# A Nanobody on RraB: Reading a Helix, a Strand and Their Loops

What does a binder do with a tryptophan that sits on a strand, close to a helix dotted with acidic residues? That is the puzzle posed by our target, RraB from Betaproteobacteria, a protein inhibitor of ribonuclease E; the chain shown may be one domain of it. The binder is a nanobody. The structures are computed, and each verdict on binding is a forecast resting on a score for the modelled interface, not a measurement.

Target sequence: MQDTWPSDADGDVFRRLASDDFDFSMSHSIDFNVDFDSWPPSPDLVTVLKNQYPKLRVFEPRDGYRGYIQFVVDAKLTYELVMFVQSEVSALVRSYGGICESWGVMNK

Starting nanobody sequence: QVQLQESGGGLVQAGGSLRLSCAASGSTSTIIFMGWYRQAPGKEREQVAGIFRSGRTYYADSVKGRFTISRDNDTVYLQMNSLKPEDTAVYYCAARDKLSGVNREDFDYWGQGTQVTVSS

Predicted structure:
């Protein structure tokens, strides 16, 4: 196990980014995805999420793909950040049939 | 860097059963979702079933109660019971990575497909 990141799915993503020379020293737009077991999500939930994460888009189902909510956090990419956001958002959305378990980052 | 290999397709009579398998290989530790899609000739691709790393599952209404998705490590299975002629299609395994691409609507990895034919 590398001493930098834990041996889990998110840690493996960080190791992959490091091997691709990702610049962890700068801020990035980090997008988080919320998936749901049914569509659409409650309008009340969308309102709550927008209040916490103003950079939020709702992507409707299309072309056989399920809909999802995506929000953006502008910050330095750290393991602690992505674990915190995924955990807090998953706790918030679980009673609405949602889960936050994926994220992405745009290159500079 | 992830390959998906489907197996288990074939010809079966209506009312019969088939079990599809999808084995993932390569850098699989970051896969958070695996599922099945199908496409019949002249029709749009449609979602059939999926399973998240958390164990949560979902099913299209057209297969609910007849199909069961399950996962054992990096292999996902689709048990298809009470098959109907309208289930005839090419079935594709798809997977989503924890590190999402710019366009989340696309799955990160797709299999080559396996034919399922249900005769009346």

The tryptophan is the target's W103. In the starting model, the binder's CDR3 runs beside it: L99 packs against W103, while K98 and S100 pair with its backbone. K98 also forms a salt bridge with the target's D10. CDR1 leans on the helix around D12, and CDR2 lies near R66. Each variant below changes the parent, the best design so far.

## CDR3 beside the tryptophan

What happens if a small apolar side chain becomes a large aromatic one? Take V102F. In the parent, V102 rests against the target's M106. Predicted affinity stays level, so the parent is kept. F102 still meets M106, and the binder's E105 gains a salt bridge with the target's R62. Probably the larger ring finds little new surface here.

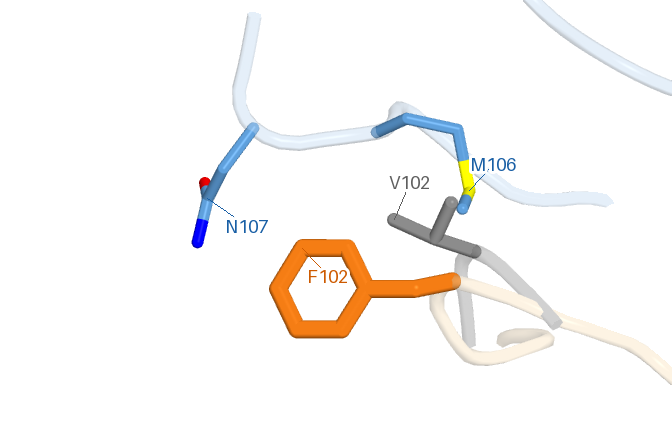
The V102F substitution beside target residues M106 and N107, with the old side chain gray, the new one orange and the target's residues blue. In every panel, a dashed line is a polar contact in that particular model; the discussion ignores those that don't recur across predictions.

How much does the side chain at position 99 matter? L99G removes it, and with it the packing on the target's V13 and W103. Predicted affinity falls, and the parent stays. G99 makes only slight contact, and neighbouring S100 loses its backbone pairing with W103. Glycine has no side chain to cover this apolar patch, which likely explains the drop.

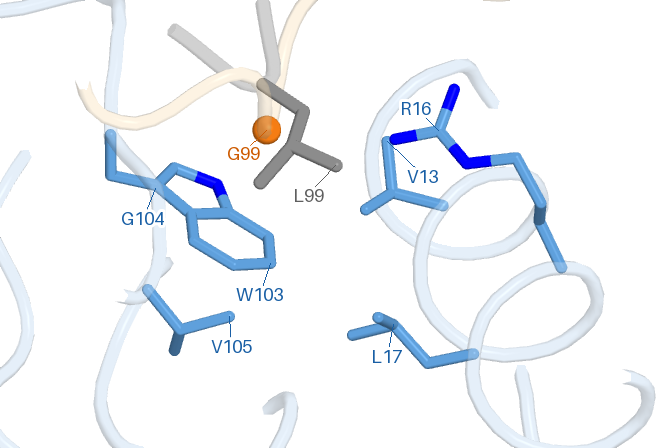
The L99G substitution among target residues V13, L17, W103 and V105.

Can an acid be lengthened without consequence? In D106E the charge is unchanged, and the parent's D106 only grazes the target's Y65. Predicted affinity does not move, and the parent remains. E106 grazes Y65 just as lightly, so a residue with so little contact probably has little to lose.

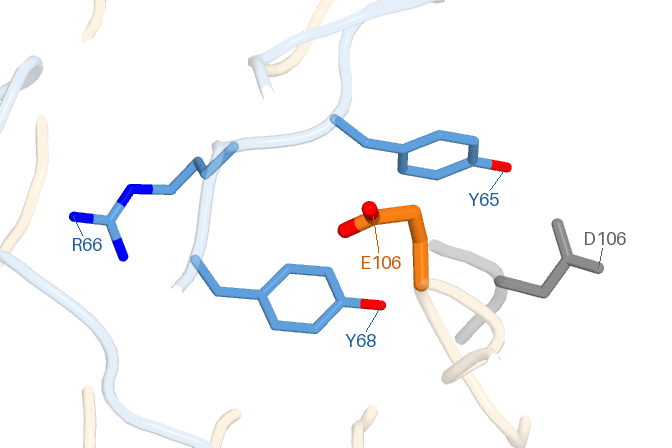
The D106E substitution near target residues Y65, R66 and Y68.

Is one positive charge as good as another? K98R tests this at a busy position: K98 packs on the target's A9, D10 and V13, bridges to D10, and hydrogen-bonds to Q86 and the backbone of E101. Predicted affinity falls steeply, and the parent holds. The model does not settle where R98 goes, so contacts cannot explain the loss. Charge alone, it seems, is not enough; arginine's larger head group may fit poorly.

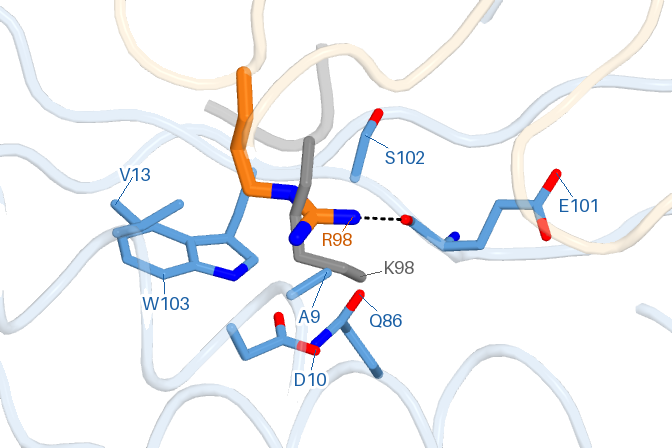
The K98R substitution among target residues A9, D10, Q86, E101 and W103.

If glycine is too little at position 99, what about an aromatic residue with a hydroxyl? L99Y replaces the leucine that packs on V13 and W103. Predicted affinity rises, and Y99 joins the parent. It keeps both contacts, adds the target's L17 and G104, and hydrogen-bonds to the backbone of V105. A wider ring plus a polar group plausibly outweighs the loss of S100's hydrogen bond to the W103 backbone.

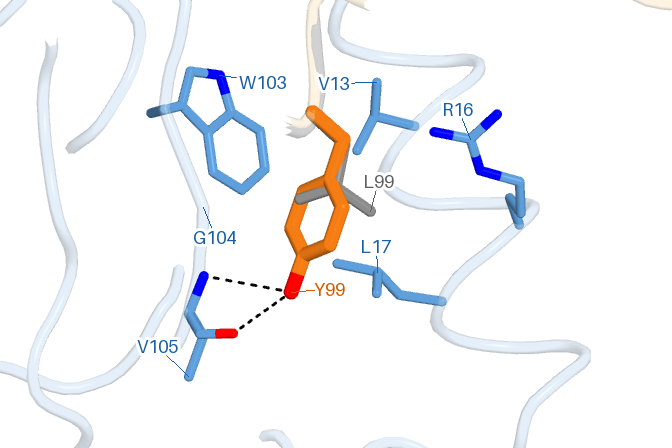
The L99Y substitution beside target residues V13, L17, W103, G104 and V105.

## CDR1, CDR2 and the CDR3 turn

Does CDR1 need a greasy residue at position 32? I32N swaps one for a polar side chain where I32 packs on the target's E101. Predicted affinity is unchanged, and the parent carries on. N32 still packs on E101, while K98 gives up its hydrogen bond to Q86 and gains contact with S102. The surroundings are polar, so asparagine is probably no stranger there.

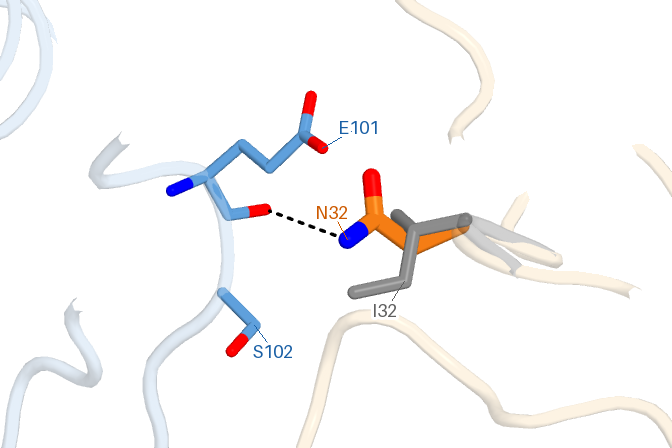
The I32N substitution facing target residues E101 and S102.

What can a single hydroxyl do in CDR2? F52Y adds one to a ring that packs on the target's R66. Predicted affinity climbs, and Y52 enters the parent. Y52 now hydrogen-bonds to R66 and packs on I99, while the binder's Q47 also settles against R66. The added polar group is the likely benefit, since the ring itself is nearly the same.

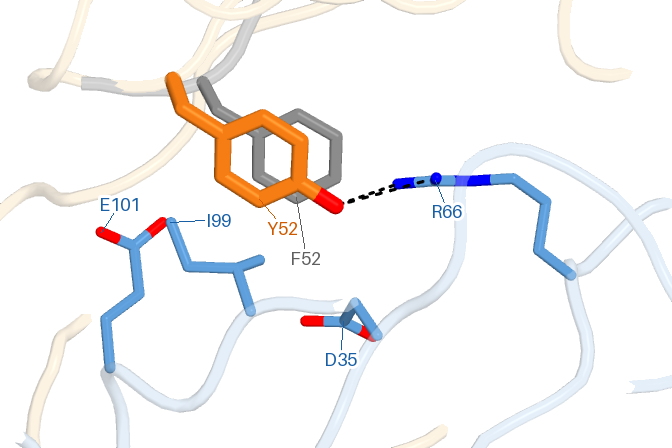
The F52Y substitution with target residues D35, R66, I99 and E101.

Can the CDR3 turn accept a methyl group? In G101A, the glycine being replaced lies only lightly against the target's D31 and Q70. Predicted affinity holds steady, and the parent is retained. A101 touches V105 and M106 just as lightly; N103 gains packing on M106, but Y52 loses its hydrogen bond to R66. So small a change probably shifts too little to matter.

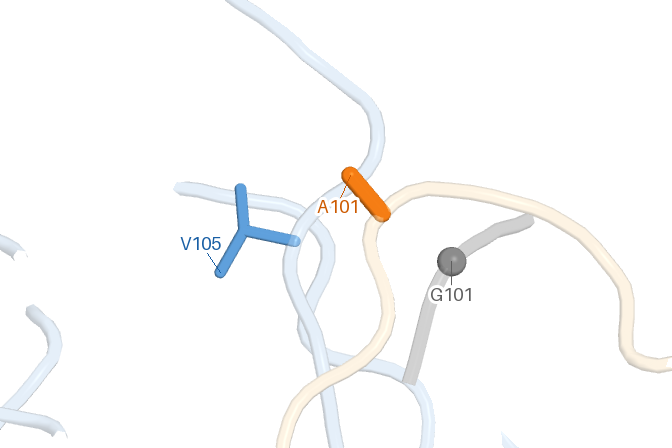
The G101A substitution close to target residue V105.

Should an acidic helix be met with more positive charge? S29R tries it where S29 hydrogen-bonds to the target's D12. Predicted affinity is no different, and the parent stands. R29 forms a salt bridge with D12 and reaches S7, D8 and A9, yet it sits near the like-charged R15, and T30 loses its packing on D12. Gains and costs may simply cancel.

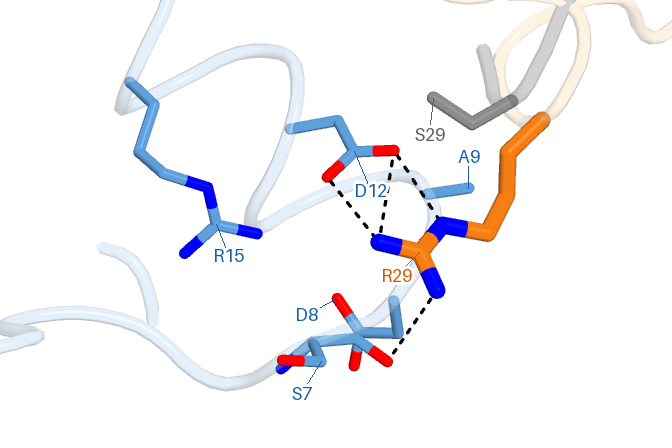
The S29R substitution near target residues S7, D8, A9, D12 and R15.

## The core of CDR3

Would an even larger ring improve on Y99? Y99W replaces a tyrosine that packs on V13, L17, W103 and G104 and hydrogen-bonds to the V105 backbone. Predicted affinity falls, so Y99 stays. W99 keeps all that packing and adds V105, but the hydrogen bond is gone. Surface alone does not appear to make up for it.

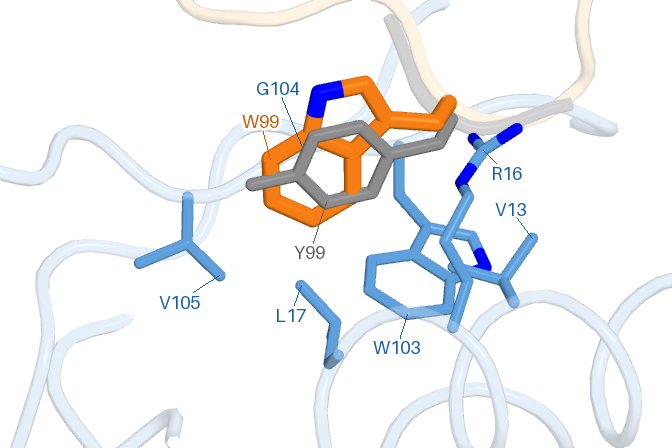
The Y99W substitution among target residues V13, L17, W103, G104 and V105.

And if Y99L restores the starting residue, giving up the ring and the hydroxyl together? Predicted affinity drops again, and the parent keeps its tyrosine. L99 packs only on V13 and W103, though D106 gains contact with Y65. This agrees with the earlier gain: the site seems to reward both reach and polarity.

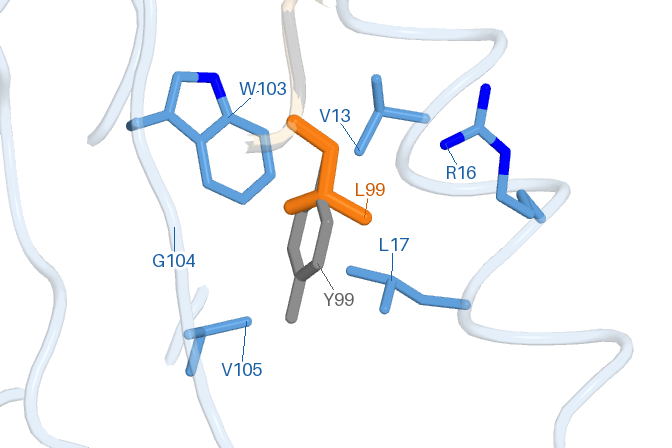
The Y99L substitution beside target residues V13, L17, W103 and V105.

Is a salt bridge always worth keeping? R104Y gives one up: R104 bridges to the target's D35, packs on N33 and Y68, and hydrogen-bonds to Y68 through its own backbone. Predicted affinity rises, and Y104 becomes part of the parent. Y104 packs on N33, D35, Y68 and S102 and still hydrogen-bonds to D35, while Y52 gains a hydrogen bond to D35 as well. An aromatic ring that keeps a polar link probably suits this mixed patch better than charge.

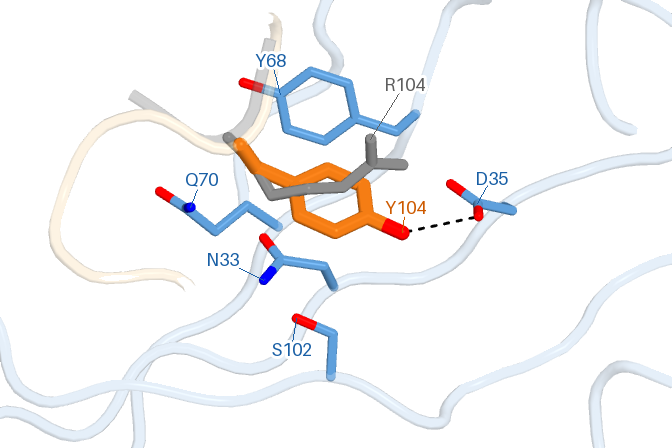
The R104Y substitution with target residues N33, D35, Y68 and S102.

What if the small serine next to Y99 turns greasy? S100L replaces a residue that hydrogen-bonds to the target's D31 and N33. Predicted affinity plunges, and S100 remains. The backbone pairing with W103 survives, but both of those hydrogen bonds vanish, and Y52 loses its link to D35. Leucine's side chain cannot hydrogen-bond, a likely cause of the damage.

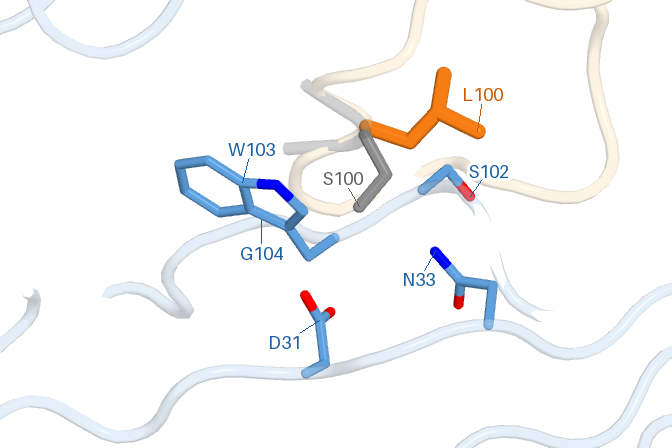
The S100L substitution facing target residues D31, N33 and W103.

## CDR2 over the loops

Does the hydroxyl at position 52 still matter in this newer parent? Y52F removes it from a residue that hydrogen-bonds to D35 and R66 and packs on D35 and I99. Predicted affinity falls by a wide margin, and Y52 is kept. F52 merely brushes E101, and contacts made by R56, Y58 and K98 thin out too. Losing the polar group plausibly loosens the ring's hold.

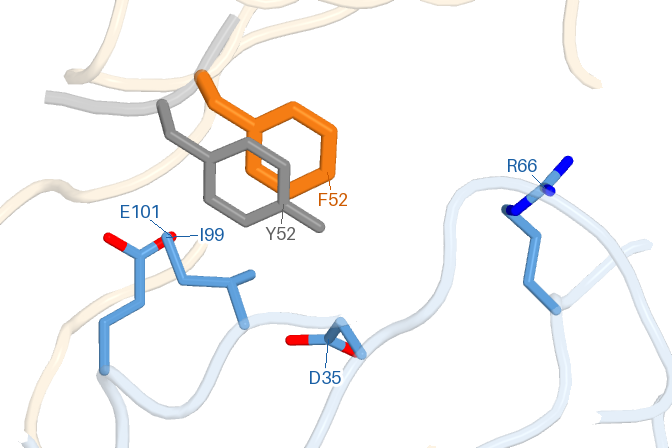
The Y52F substitution near target residues D35, R66, I99 and E101.

Can tyrosine stand in for arginine at position 56? R56Y replaces a residue that bridges to the target's D37, packs on I99 and hydrogen-bonds to the backbones of G97 and G98. Predicted affinity declines, and the parent holds. Y56 keeps the glycine bonds and hydrogen-bonds to D37, but it has no positive charge to offer that acid, which may be the shortfall.

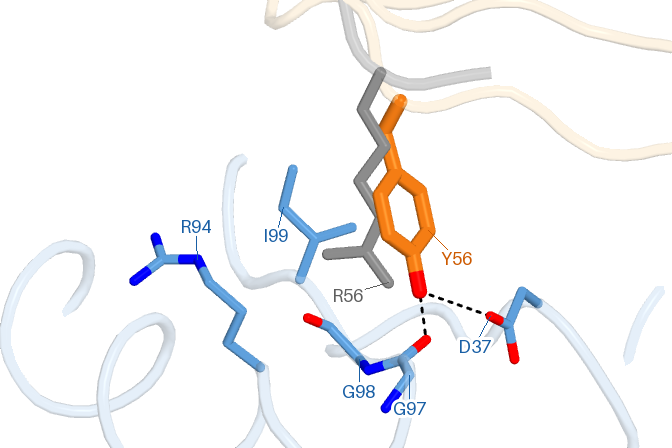
The R56Y substitution among target residues D37, G97, G98 and I99.

What about the reverse, a charge in place of a ring? Y58K removes a tyrosine that packs on the target's D37 and R66. Predicted affinity slips below the parent's, and Y58 stays. K58 still packs on D37 and hydrogen-bonds to the backbone of F36, but contact with R66 is lost. Lysine shares R66's charge, a probable handicap.

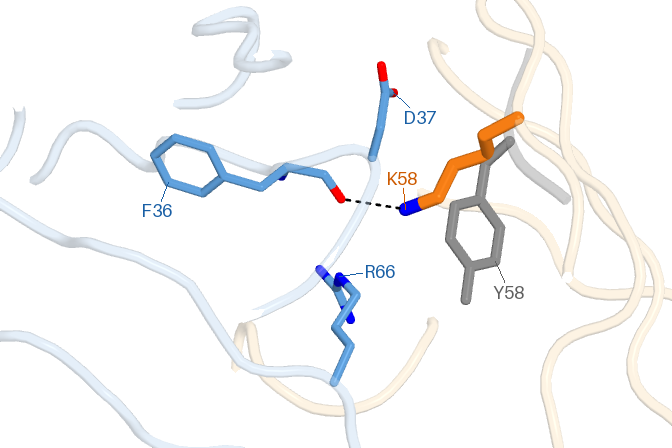
The Y58K substitution beside target residues F36, D37 and R66.

## Position 100, between D31 and W103

If leucine is a poor replacement for S100, could a flat aromatic ring do better? S100F again gives up the hydrogen bonds to D31 and N33. Predicted affinity falls sharply, and the serine stays. F100 packs widely, on D31, N33, S102, W103, G104 and M106, and keeps the backbone pairing with W103. Even so, more contact does not rescue it, perhaps because a bulky apolar ring replaces a small polar partner.

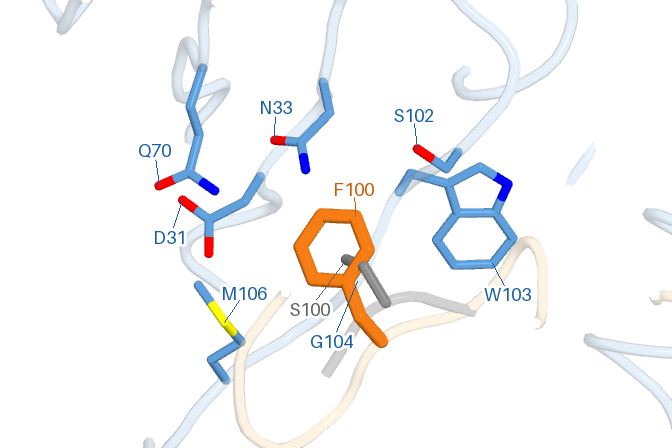
The S100F substitution with target residues D31, N33, W103 and M106.

The best design is therefore the parent carrying L99Y, F52Y and R104Y, and its predicted affinity is far above that of the start.

Final nanobody sequence: QVQLQESGGGLVQAGGSLRLSCAASGSTSTIIFMGWYRQAPGKEREQVAGIYRSGRTYYADSVKGRFTISRDNDTVYLQMNSLKPEDTAVYYCAARDKYSGVNYEDFDYWGQGTQVTVSS

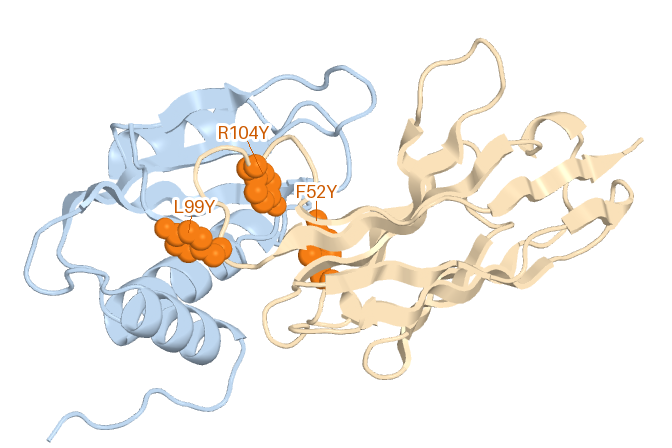
The whole final complex, with the target pale blue, the binder pale orange and the side chains that differ from the start shown as orange spheres.

## What this target wants from a binder

The predictions favor a CDR3 that fits closely along the W103 strand. At position 99 they prefer tyrosine, which covers V13, L17 and W103 and bonds to the V105 backbone; glycine, leucine and tryptophan all do worse. Position 100 calls for something small and polar facing D31 and N33, and both bulky apolar replacements are costly. At position 98, lysine is strongly preferred to arginine, though the model leaves the reason open. At position 104, tyrosine beats arginine near D35, so an acid on the target does not always demand a positive charge.

In CDR2, position 52 favors tyrosine over phenylalanine in both parents tested. Its hydrogen bond to R66 can disappear without a predicted loss, however, so that bond alone may not explain the preference. Arginine at 56, opposite D37, and tyrosine at 58, against D37 and R66, each do better than the one alternative tried.

Positions 29, 32, 101, 102 and 106 tolerate the single changes tested, which makes them reasonable places to vary for other reasons. What the predictions advise against is trading a well-placed polar group for sheer bulk, or assuming that matching charge guarantees a matching fit.